User: The target is a DUF3168 domain-containing protein from Cloacibacillus: MSMFSRHAELYAALKNDAALSAVITGIYDMPPDNAASPYMQVGDTQEVSDDLLNNTGAEITTTLHIWSRYAGRKEILQINNLIFAALPEWALYDGIEIIRDSAEPDWWHGVIDIRYYEYR

The starting design is a 71-residue minibinder: QLKPEMTLAELFAYIADELGPNIRIRLPPYLIRDPGEKLKVLSETRKDDVIVVEVEDPSGRRASVEGTRLN

Computed backbone of the complex, before any changes:
């Protein structure tokens, strides 16, 4: 079993979505130091293995990040909506936390956890 | 000012303005599908550094939007 086949599929779905691509400047595993607003990062993947009777799968969480320095509030909400629409059917969207830190007051930071099962 | 009817974008702006520069706003899964959709504002609850606004979408489904001031 490969835990990363759905991760790669998720990344490809987001990267290849026309509506999302029209709005973001890029989607990265490791964004460059000067990535232009707005952009996405596909963050860490976490595995929680259930010890089921036949041990047939694991629950996976992959974190997506949105970075937006648009002065209004609509850009990050619009990107969030576009991400939700671009997700594969098997990917569970678990809401978003939107964060602003006064140390970086120009940026809105969105954090989305995507949940899915991977069969072994 | 919190209004009886607001879009998600307006509600987000309201909570951010009320809580200041260090904030976290939690949006539940189904509420975020259309940031321009009008929401009926049912209540506002404030406790410590947290604002919770209960809303109802056009289909009658209820949700809470939660903002937290970070320190």

Where does it sit on the target?

Reply: All structures and outcomes here are model predictions, not experimental findings. The binder lays a strand alongside a target strand, with binder Ile23, Ile25 and Leu27 making backbone hydrogen bonds to target Arg100, Ile98 and Ile96. From the binder's first helix, Phe12 rests against target Arg73, Leu77, Ile98 and Trp108, while Asp17 forms a salt bridge with target Arg73. The binder loop from Pro29 to Pro35 covers a patch that includes target Leu77, Phe84 and Tyr93.

User: What does the binder mutation A13S do?

Reply: Ala13, in the first helix, lies against target Arg73. With serine there, predicted binding is essentially unchanged, and the starting design stays. Ser13 only grazes the arginine, which suggests that this contact matters little.

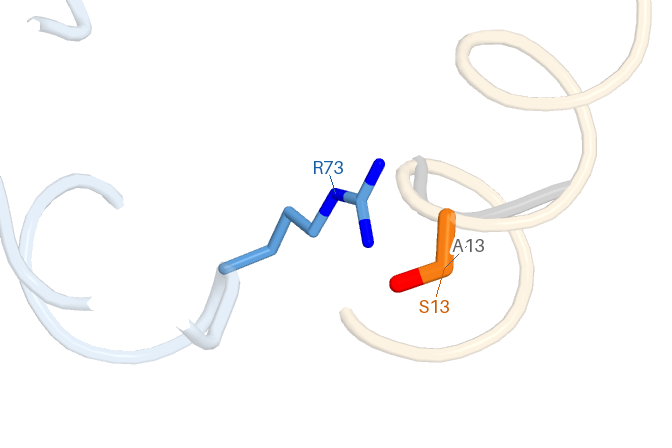
A13S beside target Arg73, with the old side chain in gray, the new one in orange and target residues in blue. Only one of the repeated predictions is pictured each time, with dashes for its possible hydrogen bonds; the discussion ignores those that don't recur across predictions.

User: What about L8Y, R24H and R26L together?

Reply: Helix residue Leu8 brushes target Leu77. On the strand, Arg24 contacts target Glu97 and Ile99, while Arg26 meets target Gly95 and Glu97 and hydrogen-bonds to the Asp94 backbone. This variant is predicted to diminish binding. The binder sits differently, with Tyr8 against target Phe84, His24 against Glu97 and Leu26 hardly engaged. Removing arginines beside acidic target residues may be the cost, though no mutation is isolated.

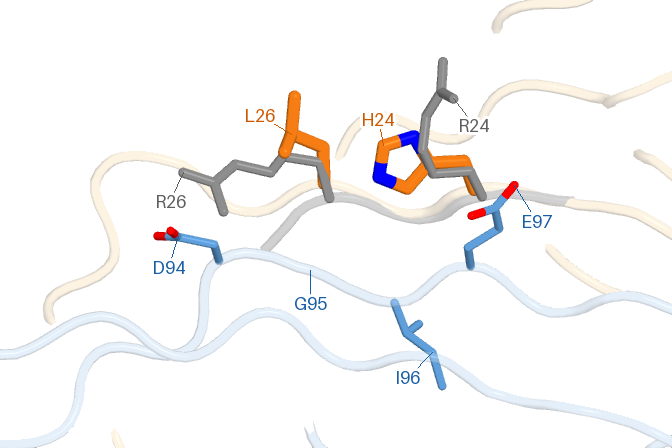
R24H and R26L near target Asp94 to Glu97, with the old binder laid onto the new pose.

User: And N22D, R24E and T45S?

Reply: Loop residue Asn22 hydrogen-bonds to target Ser102, Arg24 lies on target Glu97 and Ile99, and Thr45, on another strand, has no lasting contact. The combination is predicted to diminish binding sharply. In an altered pose, Asp22 meets target Lys74, and neither Glu24 nor Ser45 holds a contact. Added negative charge near target Glu97 plausibly disfavors the original arrangement.

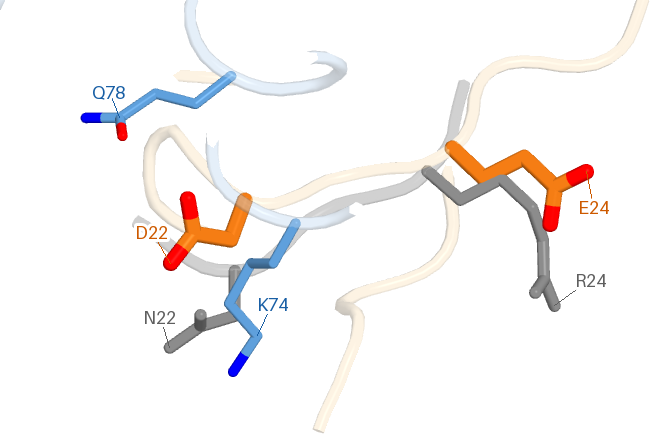
N22D and R24E with target Lys74 and Gln78, the old binder overlaid on the new pose.

User: How does I23N fare?

Reply: Besides its backbone bond, Ile23 nestles against target Arg100 and Trp108. Asparagine is predicted to diminish binding. The backbone bond survives, but the packing goes, as do the hydrogen bonds from binder Gly20 and Pro21 to target Arg100. A polar amide probably suits the tryptophan's surface poorly.

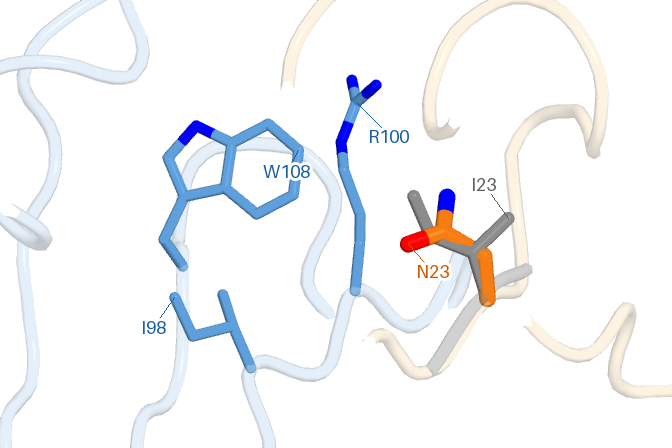
I23N among target Ile98, Arg100 and Trp108.

User: What happens with A13Y?

Reply: This again replaces the alanine touching target Arg73. Binding is predicted to stay about level, so alanine remains. Tyr13 contacts that arginine and hydrogen-bonds to its backbone, but binder Phe12 and Asp17 lose their hold on it. The gains and losses may cancel.

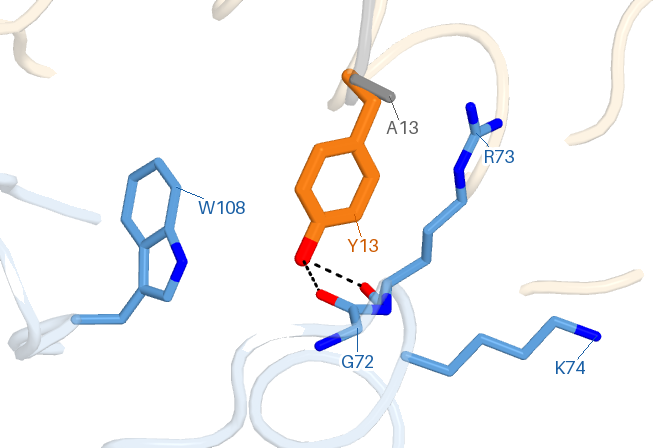
A13Y with target Gly72, Arg73, Lys74 and Trp108.

User: And I23D?

Reply: The isoleucine is the one lying against target Arg100 and Trp108, and this replacement is predicted to diminish binding greatly. Asp23 keeps the backbone bond and forms a salt bridge with target Arg100, and binder Arg26 gains one with target Asp113. However, binder Phe12 leaves target Trp108, and binder Asp17 loses its salt bridge. As with asparagine, the likely problem is a polar group in a hydrophobic spot, which new charge pairs apparently cannot offset.

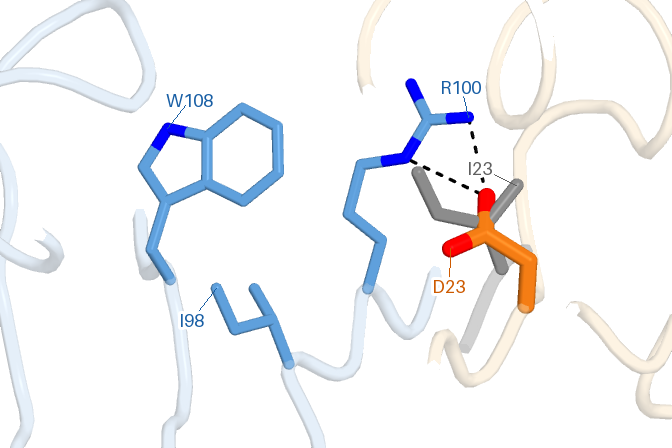
I23D among target Ile98, Arg100 and Trp108.

User: What does I32W do?

Reply: Ile32, in the loop after the pairing strand, touches target Phe84 and Tyr93. Diminished binding is predicted. Trp32 merely skims target Asn80 and Asn81, and binder Pro35 loses target Gln78. The ring may be too bulky to settle where isoleucine sits.

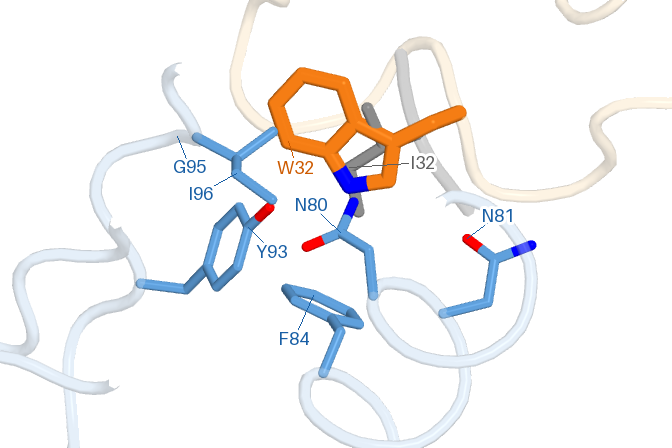
I32W near target Asn80, Asn81, Phe84 and Tyr93.

User: Suppose A13Y is combined with A16L and N22G?

Reply: Ala13 touches target Arg73, its helix neighbor Ala16 grazes target Arg73, Arg100 and Trp108, and Asn22 bonds to target Ser102. Together the mutations are predicted to diminish binding substantially. Leu16 reaches target Arg100 and Trp108, but Gly22 gives up the Ser102 bonds, and binder Asp17 and Gly20 lose their polar links. Since A13Y alone is neutral, suspicion falls on the other mutations or on the combination.

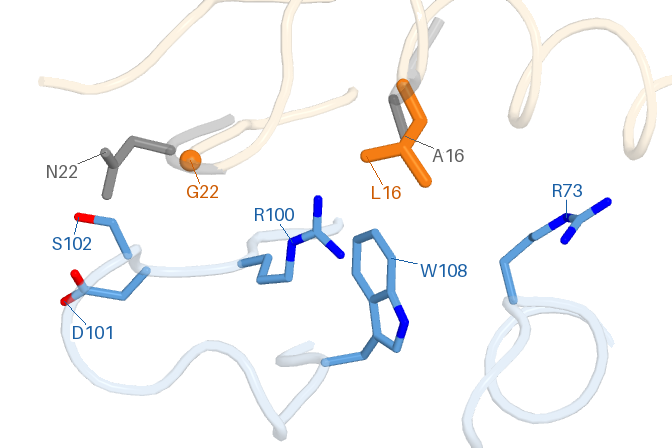
N22G and A16L with target Arg73, Arg100, Ser102 and Trp108.

User: What about Q1H, I23V and R61E?

Reply: Gln1 at the terminus and Arg61 on another strand make no stable target contact, while Ile23 touches target Arg100 and Trp108. This variant is predicted to boost binding and becomes the best design so far, with all three mutations carried forward. Val23 keeps the backbone bond and the Trp108 contact but no longer packs against Arg100. His1 and Glu61 stay off the interface. Valine is hydrophobic and suits strands, but the contacts don't explain the gain or single out a mutation.

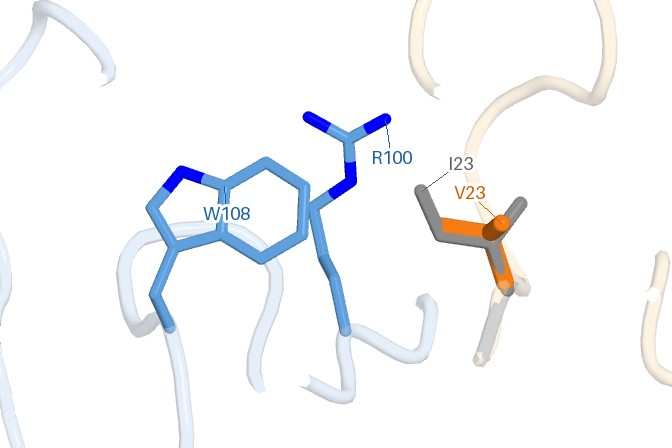
I23V beside target Arg100 and Trp108.

User: From there, what do A13L, L27K and P29E do?

Reply: Ala13 meets target Arg73, Leu27 pairs with and leans on target Ile96, and Pro29 covers target Tyr93, Asp94 and Gly95. They are predicted to diminish binding. The binder repositions: Leu13 meets target Leu77, and Lys27 bonds to the backbone of target Asp94. Glu29 forms a salt bridge with target Arg115 but sits near the like-charged Asp94. Putting charges at these nonpolar positions may upset the strand pairing.

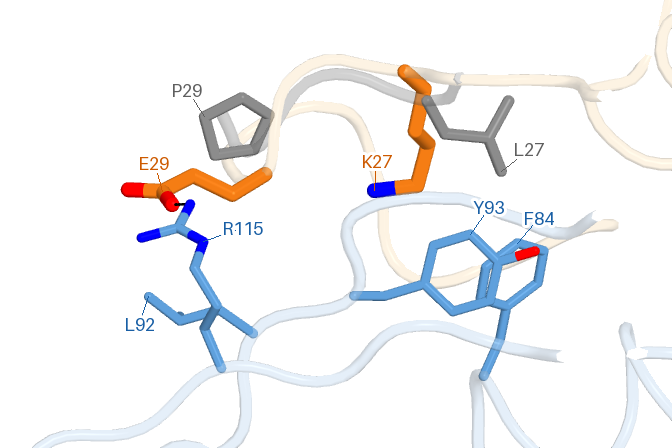
P29E and L27K with target Phe84, Leu92, Tyr93 and Arg115, the old binder overlaid on the new pose.

User: And N22S, Y30G and L31G?

Reply: Asn22 touches target Asp101 and bonds to Ser102, whereas binder loop residues Tyr30 and Leu31 have no persistent contact. Predicted binding holds about steady, and the mutations are not kept. The pose changes, with Ser22 bonding to the backbone of target Arg100 and Gly30 grazing target Leu92. The new bond may compensate for those lost.

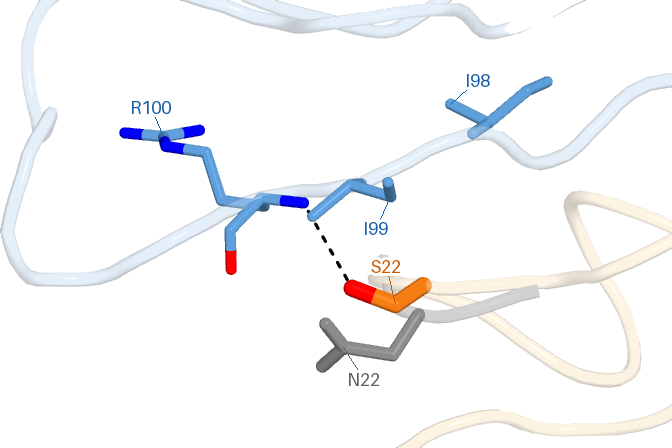
N22S near target Ile98, Ile99 and Arg100, with the old binder superimposed on the new pose.

User: How does D34H compare?

Reply: Loop residue Asp34 only brushes target Asn81. The mutation is predicted to diminish binding. His34 finds no steady partner, and neighboring Pro35 moves from target Leu77 and Gln78 to Asn81. The aspartate may help shape the loop.

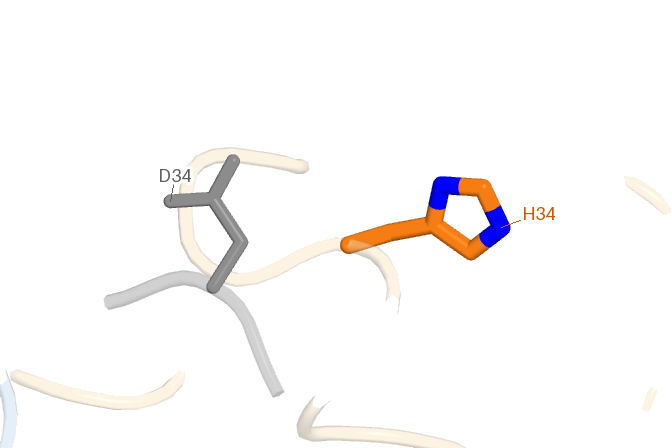
D34H, with the old binder laid onto the new pose and no target residue close enough to draw.

User: What about R26Y?

Reply: In the best design so far, Arg26 bonds to the backbone of target Asp94 and touches Gly95. Tyrosine is predicted to diminish binding. It makes only glancing contact with both, and the binder shifts. The earlier variant with leucine here also loses that hydrogen bond, so arginine probably helps anchor the strand.

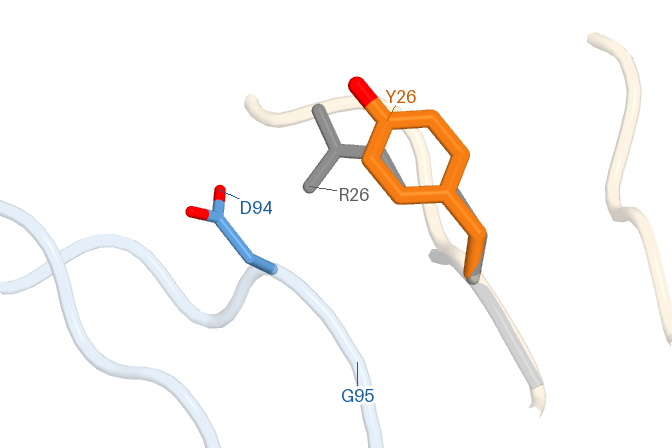
R26Y by target Asp94 and Gly95, with the old binder overlaid on the new pose.

User: And L27H?

Reply: Leu27 engages target Ile96 through both backbone and side chain. The prediction is for greatly diminished binding. His27 lies against target Tyr93 in a different pose, without the Ile96 pairing. Taken with the lysine variant, this suggests that an aliphatic side chain keeps the strands aligned.

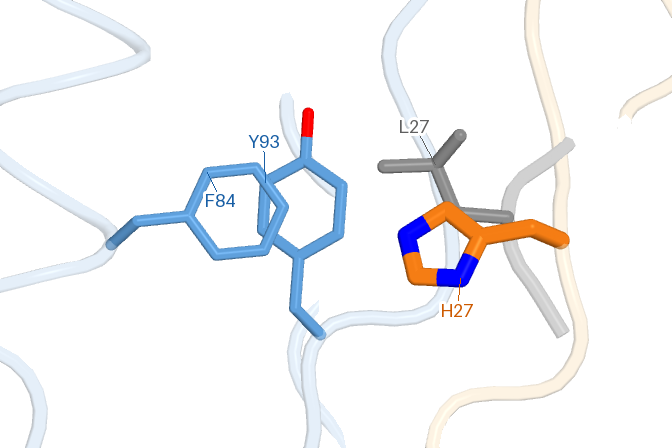
L27H near target Phe84 and Tyr93, with the old binder superimposed on the new pose.

User: What does R33E do?

Reply: Loop residue Arg33 scarcely touches target Asn81 at this stage. Reversing its charge is predicted to diminish binding severely. Glu33 has the same faint contact, and binder Pro35 loses target Gln78. These small changes don't account for so large an effect.

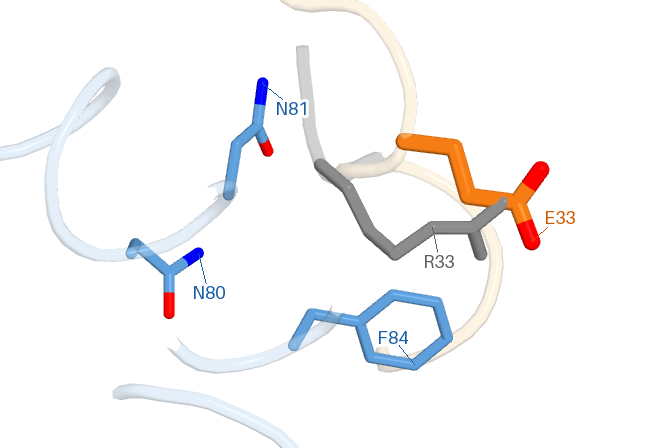
R33E with target Asn80, Asn81 and Phe84.

User: How about A9M, I25V and L70P?

Reply: Helix residue Ala9 rests on target Lys74, Ile25 pairs with target Ile98, and Leu70, near the binder's end, grazes target Ile99. This set is predicted to diminish binding strongly. Met9 adds contact with target Leu77, Val25 keeps the pairing and Arg24 gains a salt bridge with target Glu97, while Pro70 disengages and Pro35 loses target Gln78. The contacts offer no clear cause, though the binder's own packing might suffer.

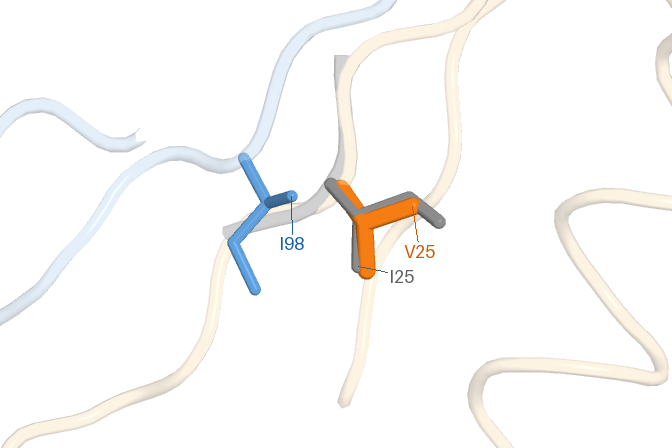
I25V opposite target Ile98.

User: And I32T?

Reply: In the best design so far, Ile32 just skims target Asn80. Threonine is predicted to boost binding, and the mutation is kept. Thr32 has no steady target contact, but binder Arg33 now lies against target Tyr93 and binder Arg24 forms a salt bridge with target Glu97, although binder Arg26 loses target Gly95. A smaller side chain may let the loop settle, which would also fit the tryptophan result.

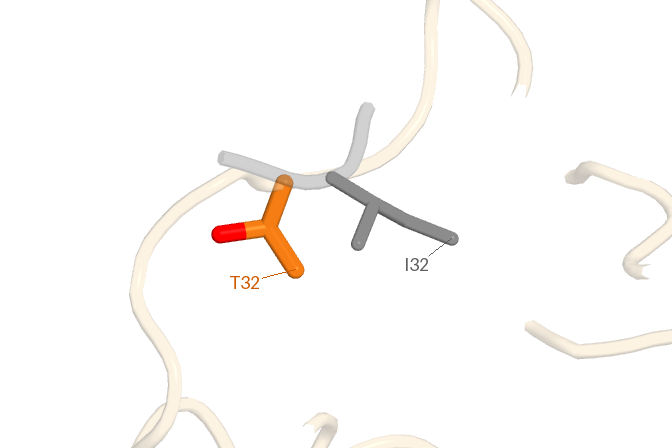
I32T, with no target residue near enough to draw.

User: Which design is best overall?

Reply: The one carrying Q1H, I23V, I32T and R61E, which together are predicted to boost binding greatly over the start. Its interface is modelled with confidence, and its sequence is: HLKPEMTLAELFAYIADELGPNVRIRLPPYLTRDPGEKLKVLSETRKDDVIVVEVEDPSGERASVEGTRLN

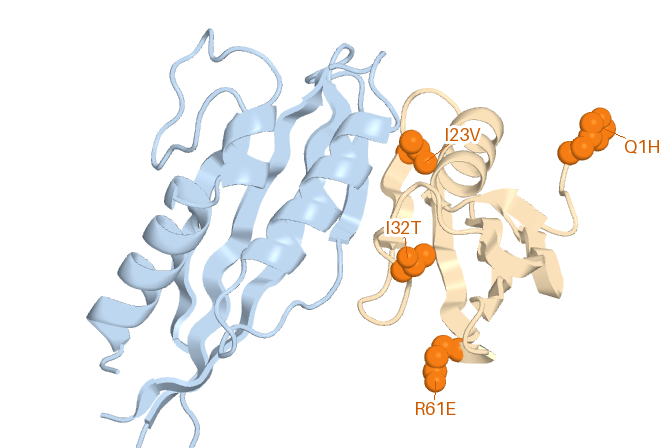
The whole final complex, with the target pale blue, the binder pale orange and side chains that differ from the start as orange spheres.

User: What does this target want from a binder?

Reply: The predictions favor a strand whose positions 23, 25 and 27 pair with target Arg100, Ile98 and Ile96. They favor aliphatic side chains there: valine or isoleucine at 23 against target Trp108, isoleucine retained at 25, and leucine at 27. Between them, binder Arg24 and Arg26 suit the acidic stretch around target Asp94 and Glu97, and a hydrogen-bonding residue appears useful at binder position 22.

The favored helix sets Phe12 against target Ile76, Leu77, Ile98 and Trp108, with Asp17 pairing with target Arg73. The favored loop keeps Pro29, Arg33, Asp34 and Pro35, with a small threonine at 32.

The predictions argue against polar or charged residues at binder positions 23 and 27, replacing the strand's arginines, a bulky ring at 32 and negative charge at 33. Extra contacts alone are a poor guide, since several variants gain salt bridges while their predicted binding falls.